# Fitting a nanobody to arsenate reductase

A histidine, with a ring that can both stack and form hydrogen bonds, stands on a helix at one side of the binding site. The site also takes in a neighboring strand, further helices and several acidic side chains. It belongs to arsenate reductase from Campylobacterales, and the binder is a nanobody of 112 residues.

Target sequence: MKLYGIINCGSVKKAMNFLDSRHIKYEFIDLKKQPPHIDKITSWVKKAGVDVVLNTKGMTYKKLSLAKENLTQEQKIQKMSEFPLLIKRPVIEYNENLIIGFDEIHYQNIFG

Starting nanobody: EVQLVESGGGLVQAGGSLRLSCVASGITSGLYYMAWYRQPPGNERDWVATILGKSITYADSVKGRFTVSRDNAKNTLYLQMNSLEPEDTATYYCWDLYRKIWGQGTLVTVSS

Backbone model:
Amino acid sequence: MKLYGIINCGSVKKAMNFLDSRHIKYEFIDLKKQPPHIDKITSWVKKAGVDVVLNTKGMTYKKLSLAKENLTQEQKIQKMSEFPLLIKRPVIEYNENLIIGFDEIHYQNIFG
Amino acid sequence: EVQLVESGGGLVQAGGSLRLSCVASGITSGLYYMAWYRQPPGNERDWVATILGKSITYADSVKGRFTVSRDNAKNTLYLQMNSLEPEDTATYYCWDLYRKIWGQGTLVTVSS
């Protein structure tokens, strides 16, 4: 199981605490130090949709003024590969499933 | 803007079958984390089934009779309902758990 995120992110900390408390093992992948290849981001977007994967509420999205650019899906994928902080956090790859963000009820249903 | 539209409801005799569809518009792909709910007349919405990627879970009341499937090429979620009973009479809704969007509903009436 792989968990993609940033250590200082509140949602990532909550997800790790949830998994650790249940003794569920995972490999942590730091999005800044080990940015995912564009092929990985493409696969996530194909499964869950670009509007689900892309973080439109964070500071990076605002600083880049992406709301005004009318980007295509492929352009959004390219931006996420260049600026990994545009990716919602955490992303978990688990048993062929893609789990995006932290929601305690969803985590209880999936992992519990 | 993403919208979910259910169809395939109608009047059916007890013991019969129906297939419901939930079609997404405003996306290219990504009906990944979805659920079916139903609302019997005068009651609250009850959970029917959930799909996360390839993982599917069912409420005990429908297990073995109902089957969820998904066609990503058509952005469509299906609910195959077999061996229908009068207690299955309800308005059926699809729910996108990542996007937090309800469909409009489709009415299923099962006569005895």

All structures and binding effects here are computed, and only experiment could confirm them. Numbering is sequential along each chain and follows no antibody scheme.

In the starting model, the binder's CDR1 loop places Tyr32 against target Lys47, Ala48, Asn97 and Leu98, and Tyr33 against the histidine, target His106. CDR2 meets target Asn97 and Ile110, while CDR3 spans the target's strand and the helices beside it. Each trial modifies the best design so far, called the incumbent.

## Trial 1

For glycine 53 to serine with serine 55 to histidine, the predicted verdict on binding is strongly unfavorable. In the incumbent's CDR2, Gly53 grazes target Asn97 and Ser55 donates or accepts a hydrogen bond with it. The variant cannot be placed reliably on the target. Both replacements add bulk and may crowd the loop, but their effects cannot be separated.

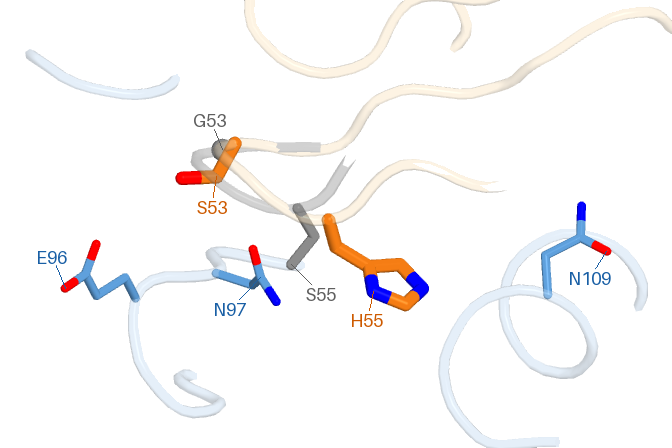
Binder glycine 53 to serine and serine 55 to histidine near target Glu96, Asn97 and Asn109, with old side chains gray, new ones orange and target residues blue. Throughout, dashed lines are the polar contacts of just the one model drawn; only those that persist from model to model count as bonds in the text.

## Trial 2

Tyrosine 32 to arginine is likely to be detrimental to binding, relative to the incumbent. Besides nestling among target side chains, binder Tyr32 makes hydrogen bonds to the backbone of target Glu96 and Leu98. With arginine, the model finds no dependable arrangement. A flexible, charged chain is probably a poor substitute for a ring in this partly nonpolar patch.

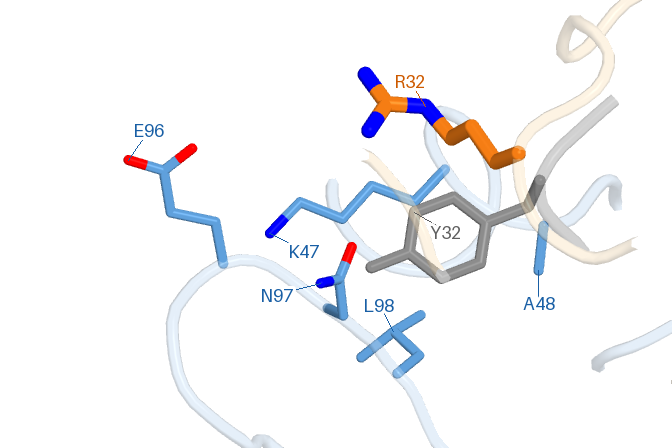
Binder tyrosine 32 to arginine, with target Lys47, Ala48, Glu96, Asn97 and Leu98.

## Trial 3

The model says that threonine 28 to serine with isoleucine 56 to threonine strengthens the interface. In CDR1, Thr28 forms a hydrogen bond with target Gln73, which the serine only brushes here, although later models restore the bond. Position 56, in CDR2, has no lasting target contact before or after. The contacts do not explain the gain, and neither replacement can take sole credit. Both are carried forward in the new incumbent.

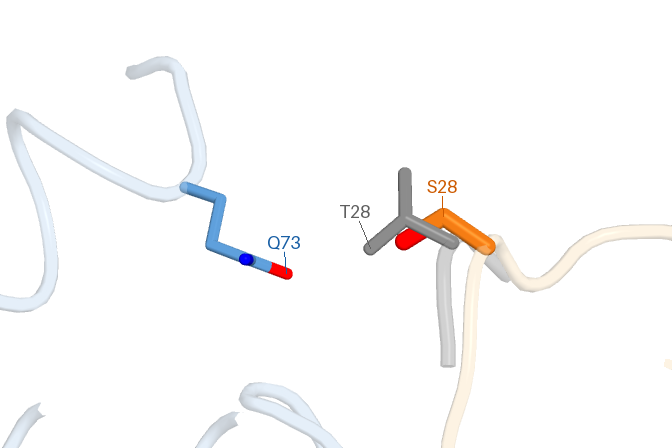
Binder threonine 28 to serine beside target Gln73.

## Trial 4

With serine 29 to asparagine and tyrosine 32 to glutamine, modelled binding drops. Binder Ser29 lies only loosely against target Val45, Lys46 and Gly49, whereas asparagine hydrogen-bonds to the backbone of Lys47 and Ala48 and rests against Ala48 and Gly49. Binder Gln32, however, retains just a slight contact with target Lys47.

Binder Tyr33 leaves target His106 and Ile110 for Ala48, Asn97 and the Leu98 backbone, and binder Ser55 loses its hydrogen bond. Tyr33 appears to move into the place Tyr32 vacates, at the expense of its own contacts. The incumbent stands.

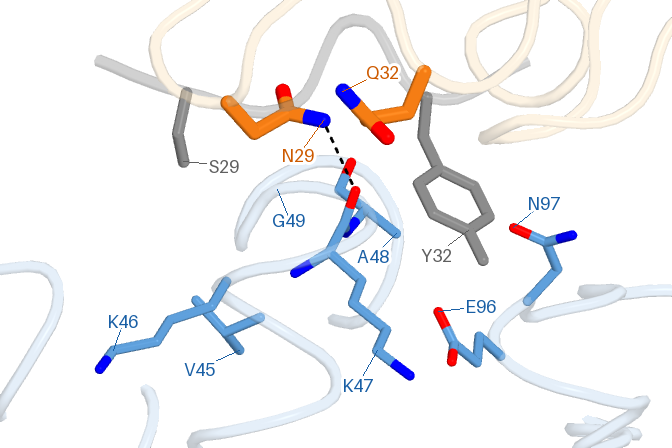
Binder serine 29 to asparagine and tyrosine 32 to glutamine, with target Val45 through Gly49, Glu96 and Asn97.

## Trial 5

Leucine 52 to serine sends predicted binding far below the incumbent's. This CDR2 leucine lies against target Asn97 and Ile110, while serine instead forms a hydrogen bond with target His106. Other contacts disappear: binder Tyr33 with target Ile110, binder Ser55 with target Asn97, and binder Leu97 with target His106. The leucine seems to supply nonpolar bulk that also seats its neighbors, a role the new hydrogen bond does not fill.

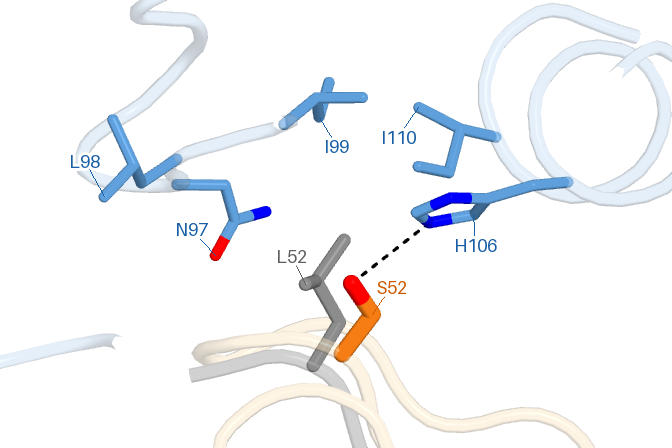
Binder leucine 52 to serine, with target Asn97, Leu98, Ile99, His106 and Ile110.

## Trial 6

The arginine 99 to lysine variant shows greatly reduced binding in the prediction. From CDR3, Arg99 forms a salt bridge with target Asp51, hydrogen-bonds to the backbone of Ala48 and leans on Val52. Lysine keeps the positive charge, yet yields no trustworthy complex. The likely difference is arginine's broad guanidinium group, which can donate hydrogen bonds in several directions at once.

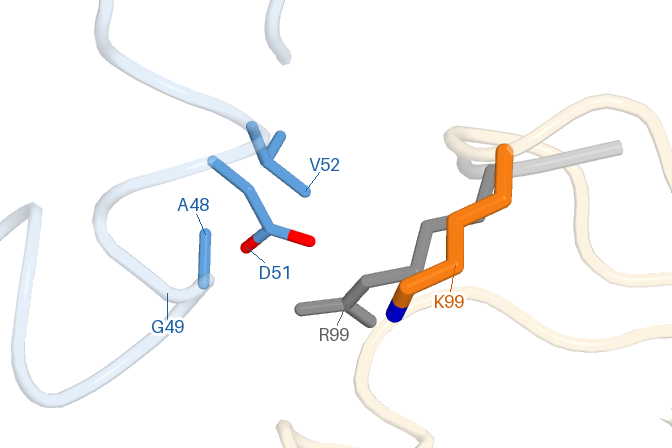
Binder arginine 99 to lysine, with target Ala48, Gly49, Asp51 and Val52.

## Trial 7

For glycine 53 to leucine, the computed verdict is strongly unfavorable. Binder Gly53 has only a glancing contact with target Asn97, but adding a side chain leaves the binder's position unresolved. Unlike trial 1, this trial isolates the position. CDR2 may have little room here, or may need a backbone conformation that glycine adopts most easily.

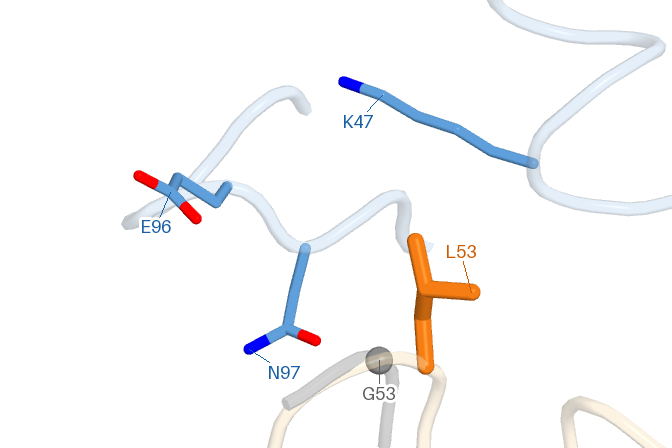
Binder glycine 53 to leucine near target Lys47, Glu96 and Asn97.

## Trial 8

Arginine 99 to methionine is likely to be highly detrimental to binding. Methionine is long and could in principle cover target Val52, but it cannot reproduce arginine's bonds to target Asp51 and the Ala48 backbone. No reliable complex emerges. Read alongside the lysine result, this suggests that neither length nor charge is sufficient.

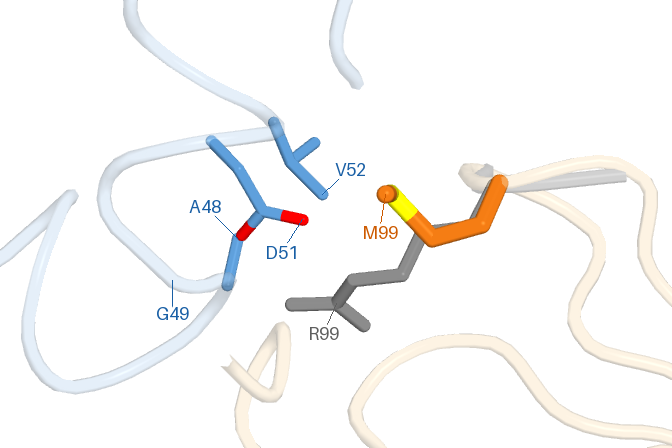
Binder arginine 99 to methionine, overlaid on the earlier design's pose, with target Ala48, Gly49, Asp51 and Val52.

## Trial 9

The model says that leucine 52 to tryptophan with serine 55 to alanine greatly weakens the interface. Tryptophan brings a large, rigid ring to the place where leucine meets target Asn97 and Ile110, and alanine lacks the hydroxyl with which serine can bond to Asn97. The variant settles into no clear position. Crowding, the missing hydroxyl or both could be responsible.

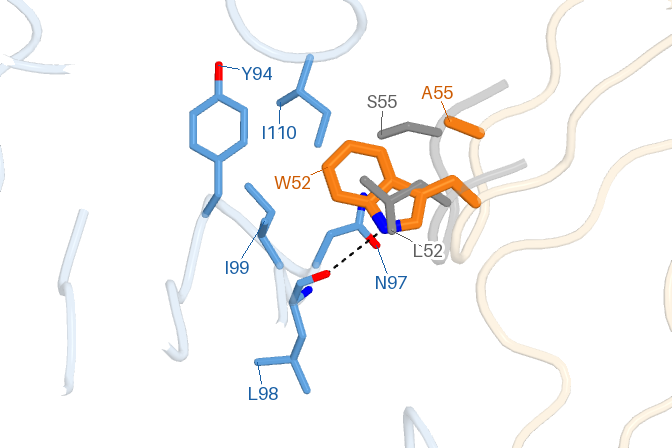
Binder leucine 52 to tryptophan and serine 55 to alanine, with target Tyr94, Asn97, Leu98, Ile99 and Ile110.

## Trial 10

With lysine 54 to tyrosine and arginine 99 to glutamate, modelled binding falls steeply. Binder Lys54, in CDR2, only skims target Glu96 and Asn97 at this stage, while binder Arg99 pairs with target Asp51. The variant has no credible placement. Glutamate would set a negative charge opposite Asp51, which could account for the loss, so the trial says little about tyrosine at position 54.

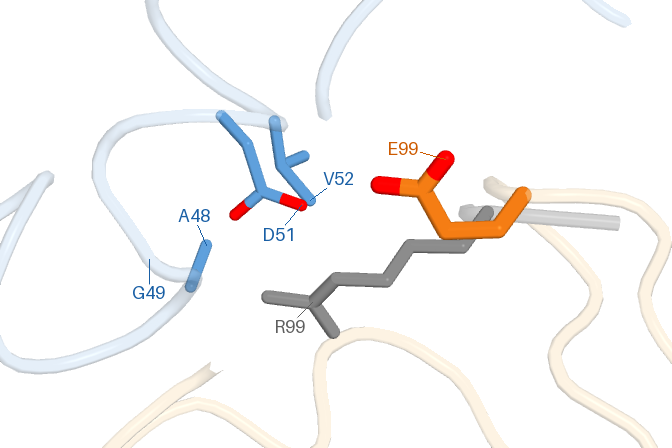
Binder arginine 99 to glutamate, overlaid on the earlier design's pose, with target Ala48, Gly49, Asp51 and Val52.

## Trial 11

Leucine 97 to tyrosine raises predicted binding above the incumbent's. This CDR3 position rests against target His106 both before and after the replacement. Since the partner is unchanged, the gain plausibly comes from a better fit, with the broad tyrosine ring covering the histidine more fully than a branched leucine can. Tyr97 joins Ser28 and Thr56 in the new incumbent.

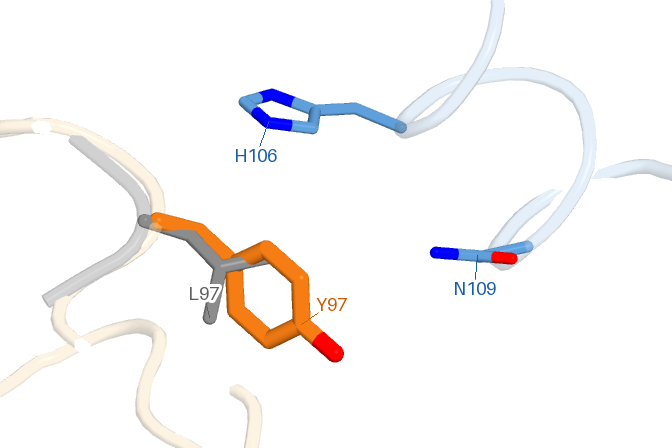
Binder leucine 97 to tyrosine, with target His106 and Asn109.

## Trial 12

The lysine 100 to asparagine variant shows reduced binding in the prediction. In the incumbent, Lys100 of CDR3 forms a salt bridge with target Asp103. Asparagine is shorter and uncharged, and it keeps no persistent contact with the target. The lost charge pair is the simplest explanation, and the lysine is retained.

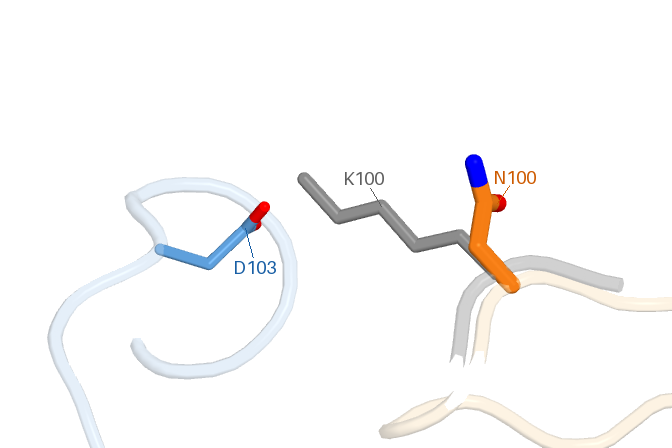
Binder lysine 100 to asparagine beside target Asp103.

## Trial 13

For serine 55 to tyrosine with tyrosine 98 to aspartate, the predicted verdict is strongly unfavorable. Binder Tyr98, in CDR3, lies against target Val52, Ile99 and Ile100 and hydrogen-bonds to the backbone of target Leu98 and Ile100. Aspartate would put a charge on this nonpolar surface, while tyrosine at position 55 would add bulk where serine bonds to target Asn97. The model cannot position the variant with confidence, and either replacement might be the cause.

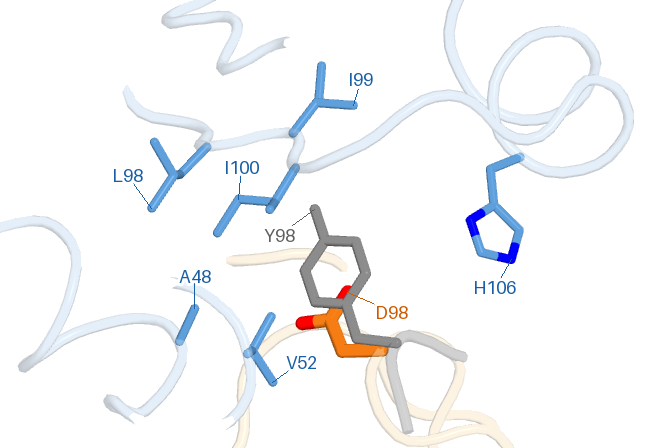
Binder tyrosine 98 to aspartate, overlaid on the earlier design's pose, with target Ala48, Val52, Leu98, Ile99, Ile100 and His106.

## Trial 14

Glycine 30 to aspartate with tyrosine 97 to histidine is likely to be highly detrimental to binding. Gly30, in CDR1, lightly meets target Lys47, Ala48 and Gly49. Aspartate instead lies against target Lys46, adding a salt bridge and a hydrogen bond between backbones. Binder His97 stays against target His106 and gains a hydrogen bond to it.

Elsewhere, binder Ser29 and Tyr98 gain contact with target Ala48, and binder Lys54 with target Glu96. However, binder Tyr32 loses target Ala48 and the Leu98 backbone, and binder Ser55 loses target Asn97. The new bonds seem to come with a shift that loosens established contacts, though which replacement drives it is unknown.

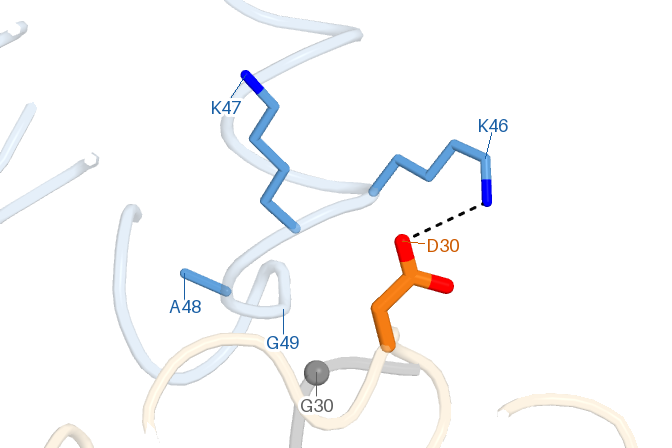
Binder glycine 30 to aspartate, with target Lys46, Lys47, Ala48 and Gly49.

## Trial 15

The model says that tyrosine 32 to phenylalanine with tyrosine 97 to glutamate severely weakens the interface. Phenylalanine keeps a ring for target Lys47, Ala48 and Leu98, but lacks a hydroxyl that may contribute to bonding with the target backbone. Glutamate removes the ring beside target His106 and brings a negative charge toward target Asp103. No convincing complex forms, and the paired test leaves the value of the hydroxyl uncertain.

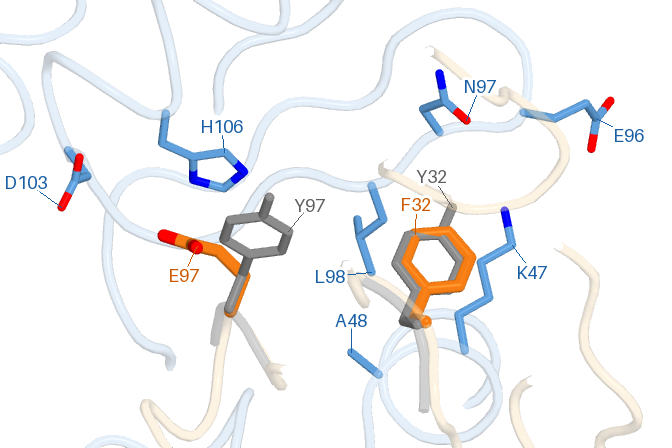
Binder tyrosine 32 to phenylalanine and tyrosine 97 to glutamate, with target Lys47, Ala48, Glu96, Asn97, Leu98, Asp103 and His106.

## Trial 16

With leucine 52 to asparagine, modelled binding drops sharply. Leucine sits firmly against target Asn97 and Ile110, whereas asparagine makes only faint contact with these and with target Leu98. Binder Tyr98 also loses target Ile99. Asparagine is close to leucine in size, so this result, like the serine result, points to a need for nonpolar character.

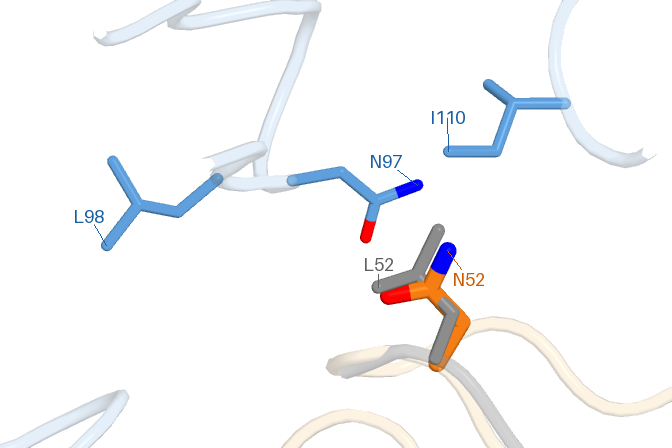
Binder leucine 52 to asparagine, with target Asn97, Leu98 and Ile110.

## Trial 17

Serine 28 to tyrosine with arginine 99 to phenylalanine puts predicted binding far below the incumbent's. Binder Ser28 now hydrogen-bonds to target Gln73, and tyrosine may be too long to do the same. Phenylalanine cannot supply arginine's bonds to target Asp51 and the Ala48 backbone. The variant's placement is unreliable. Given trials 6 and 8, losing the arginine could be enough to explain this, leaving the effect of Tyr28 unknown.

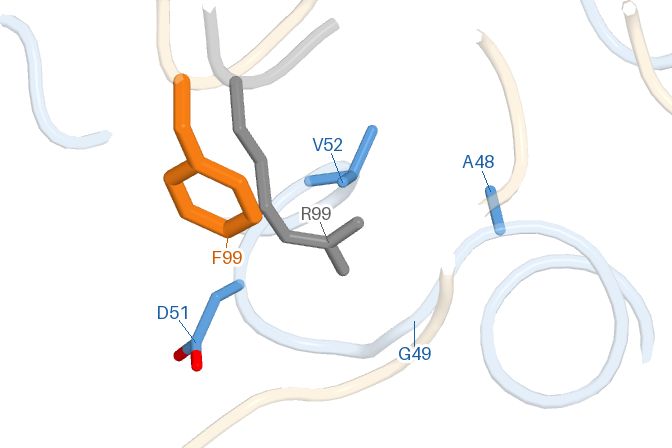
Binder arginine 99 to phenylalanine, with target Ala48, Gly49, Asp51 and Val52.

## The resulting design

The best design is the incumbent from trial 11, which carries threonine 28 to serine, isoleucine 56 to threonine and leucine 97 to tyrosine. Its predicted binding is far better than that of the starting nanobody, and its interface is modelled with confidence.

Final nanobody: EVQLVESGGGLVQAGGSLRLSCVASGISSGLYYMAWYRQPPGNERDWVATILGKSTTYADSVKGRFTVSRDNAKNTLYLQMNSLEPEDTATYYCWDYYRKIWGQGTLVTVSS

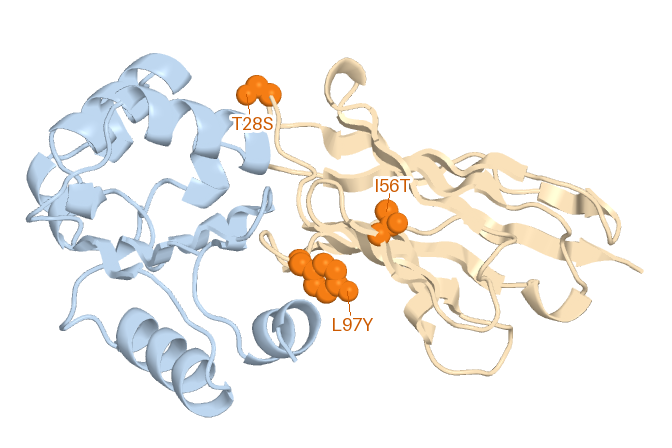
The whole final complex, with the target pale blue, the binder pale orange and the side chains that differ from the start as orange spheres.

## What this target wants from a binder

The predictions favor tyrosines on the binder spread across the site: Tyr32 against target Lys47, Ala48 and Leu98, Tyr33 against target His106 and Ile110, Tyr97 against target His106, and Tyr98 against target Val52, Ile99 and Ile100. Tyr32 and Tyr98 also hydrogen-bond to the target backbone. Single replacements support the choices at positions 32 and 97, while the case for 33 and 98 rests mainly on their contacts.

The target's acidic residues favor positive partners. Asp51 calls specifically for arginine at binder position 99, and Asp103 pairs with lysine at position 100. In the final model, binder Lys54 also forms a salt bridge with target Glu96, although it is never tested alone.

In CDR2, the predictions favor a medium-sized nonpolar residue, leucine, at position 52 and glycine at 53. Small hydroxyl-bearing residues suit the other polar contacts, with binder Ser55 meeting target Asn97 and binder Ser28 meeting target Gln73.

The models argue against replacing binder Arg99, even with lysine, making position 52 polar, adding bulk at 53 or removing the charge at 100. They also give reason to distrust a new hydrogen bond or salt bridge when it comes at the cost of the contacts that already seat the loops.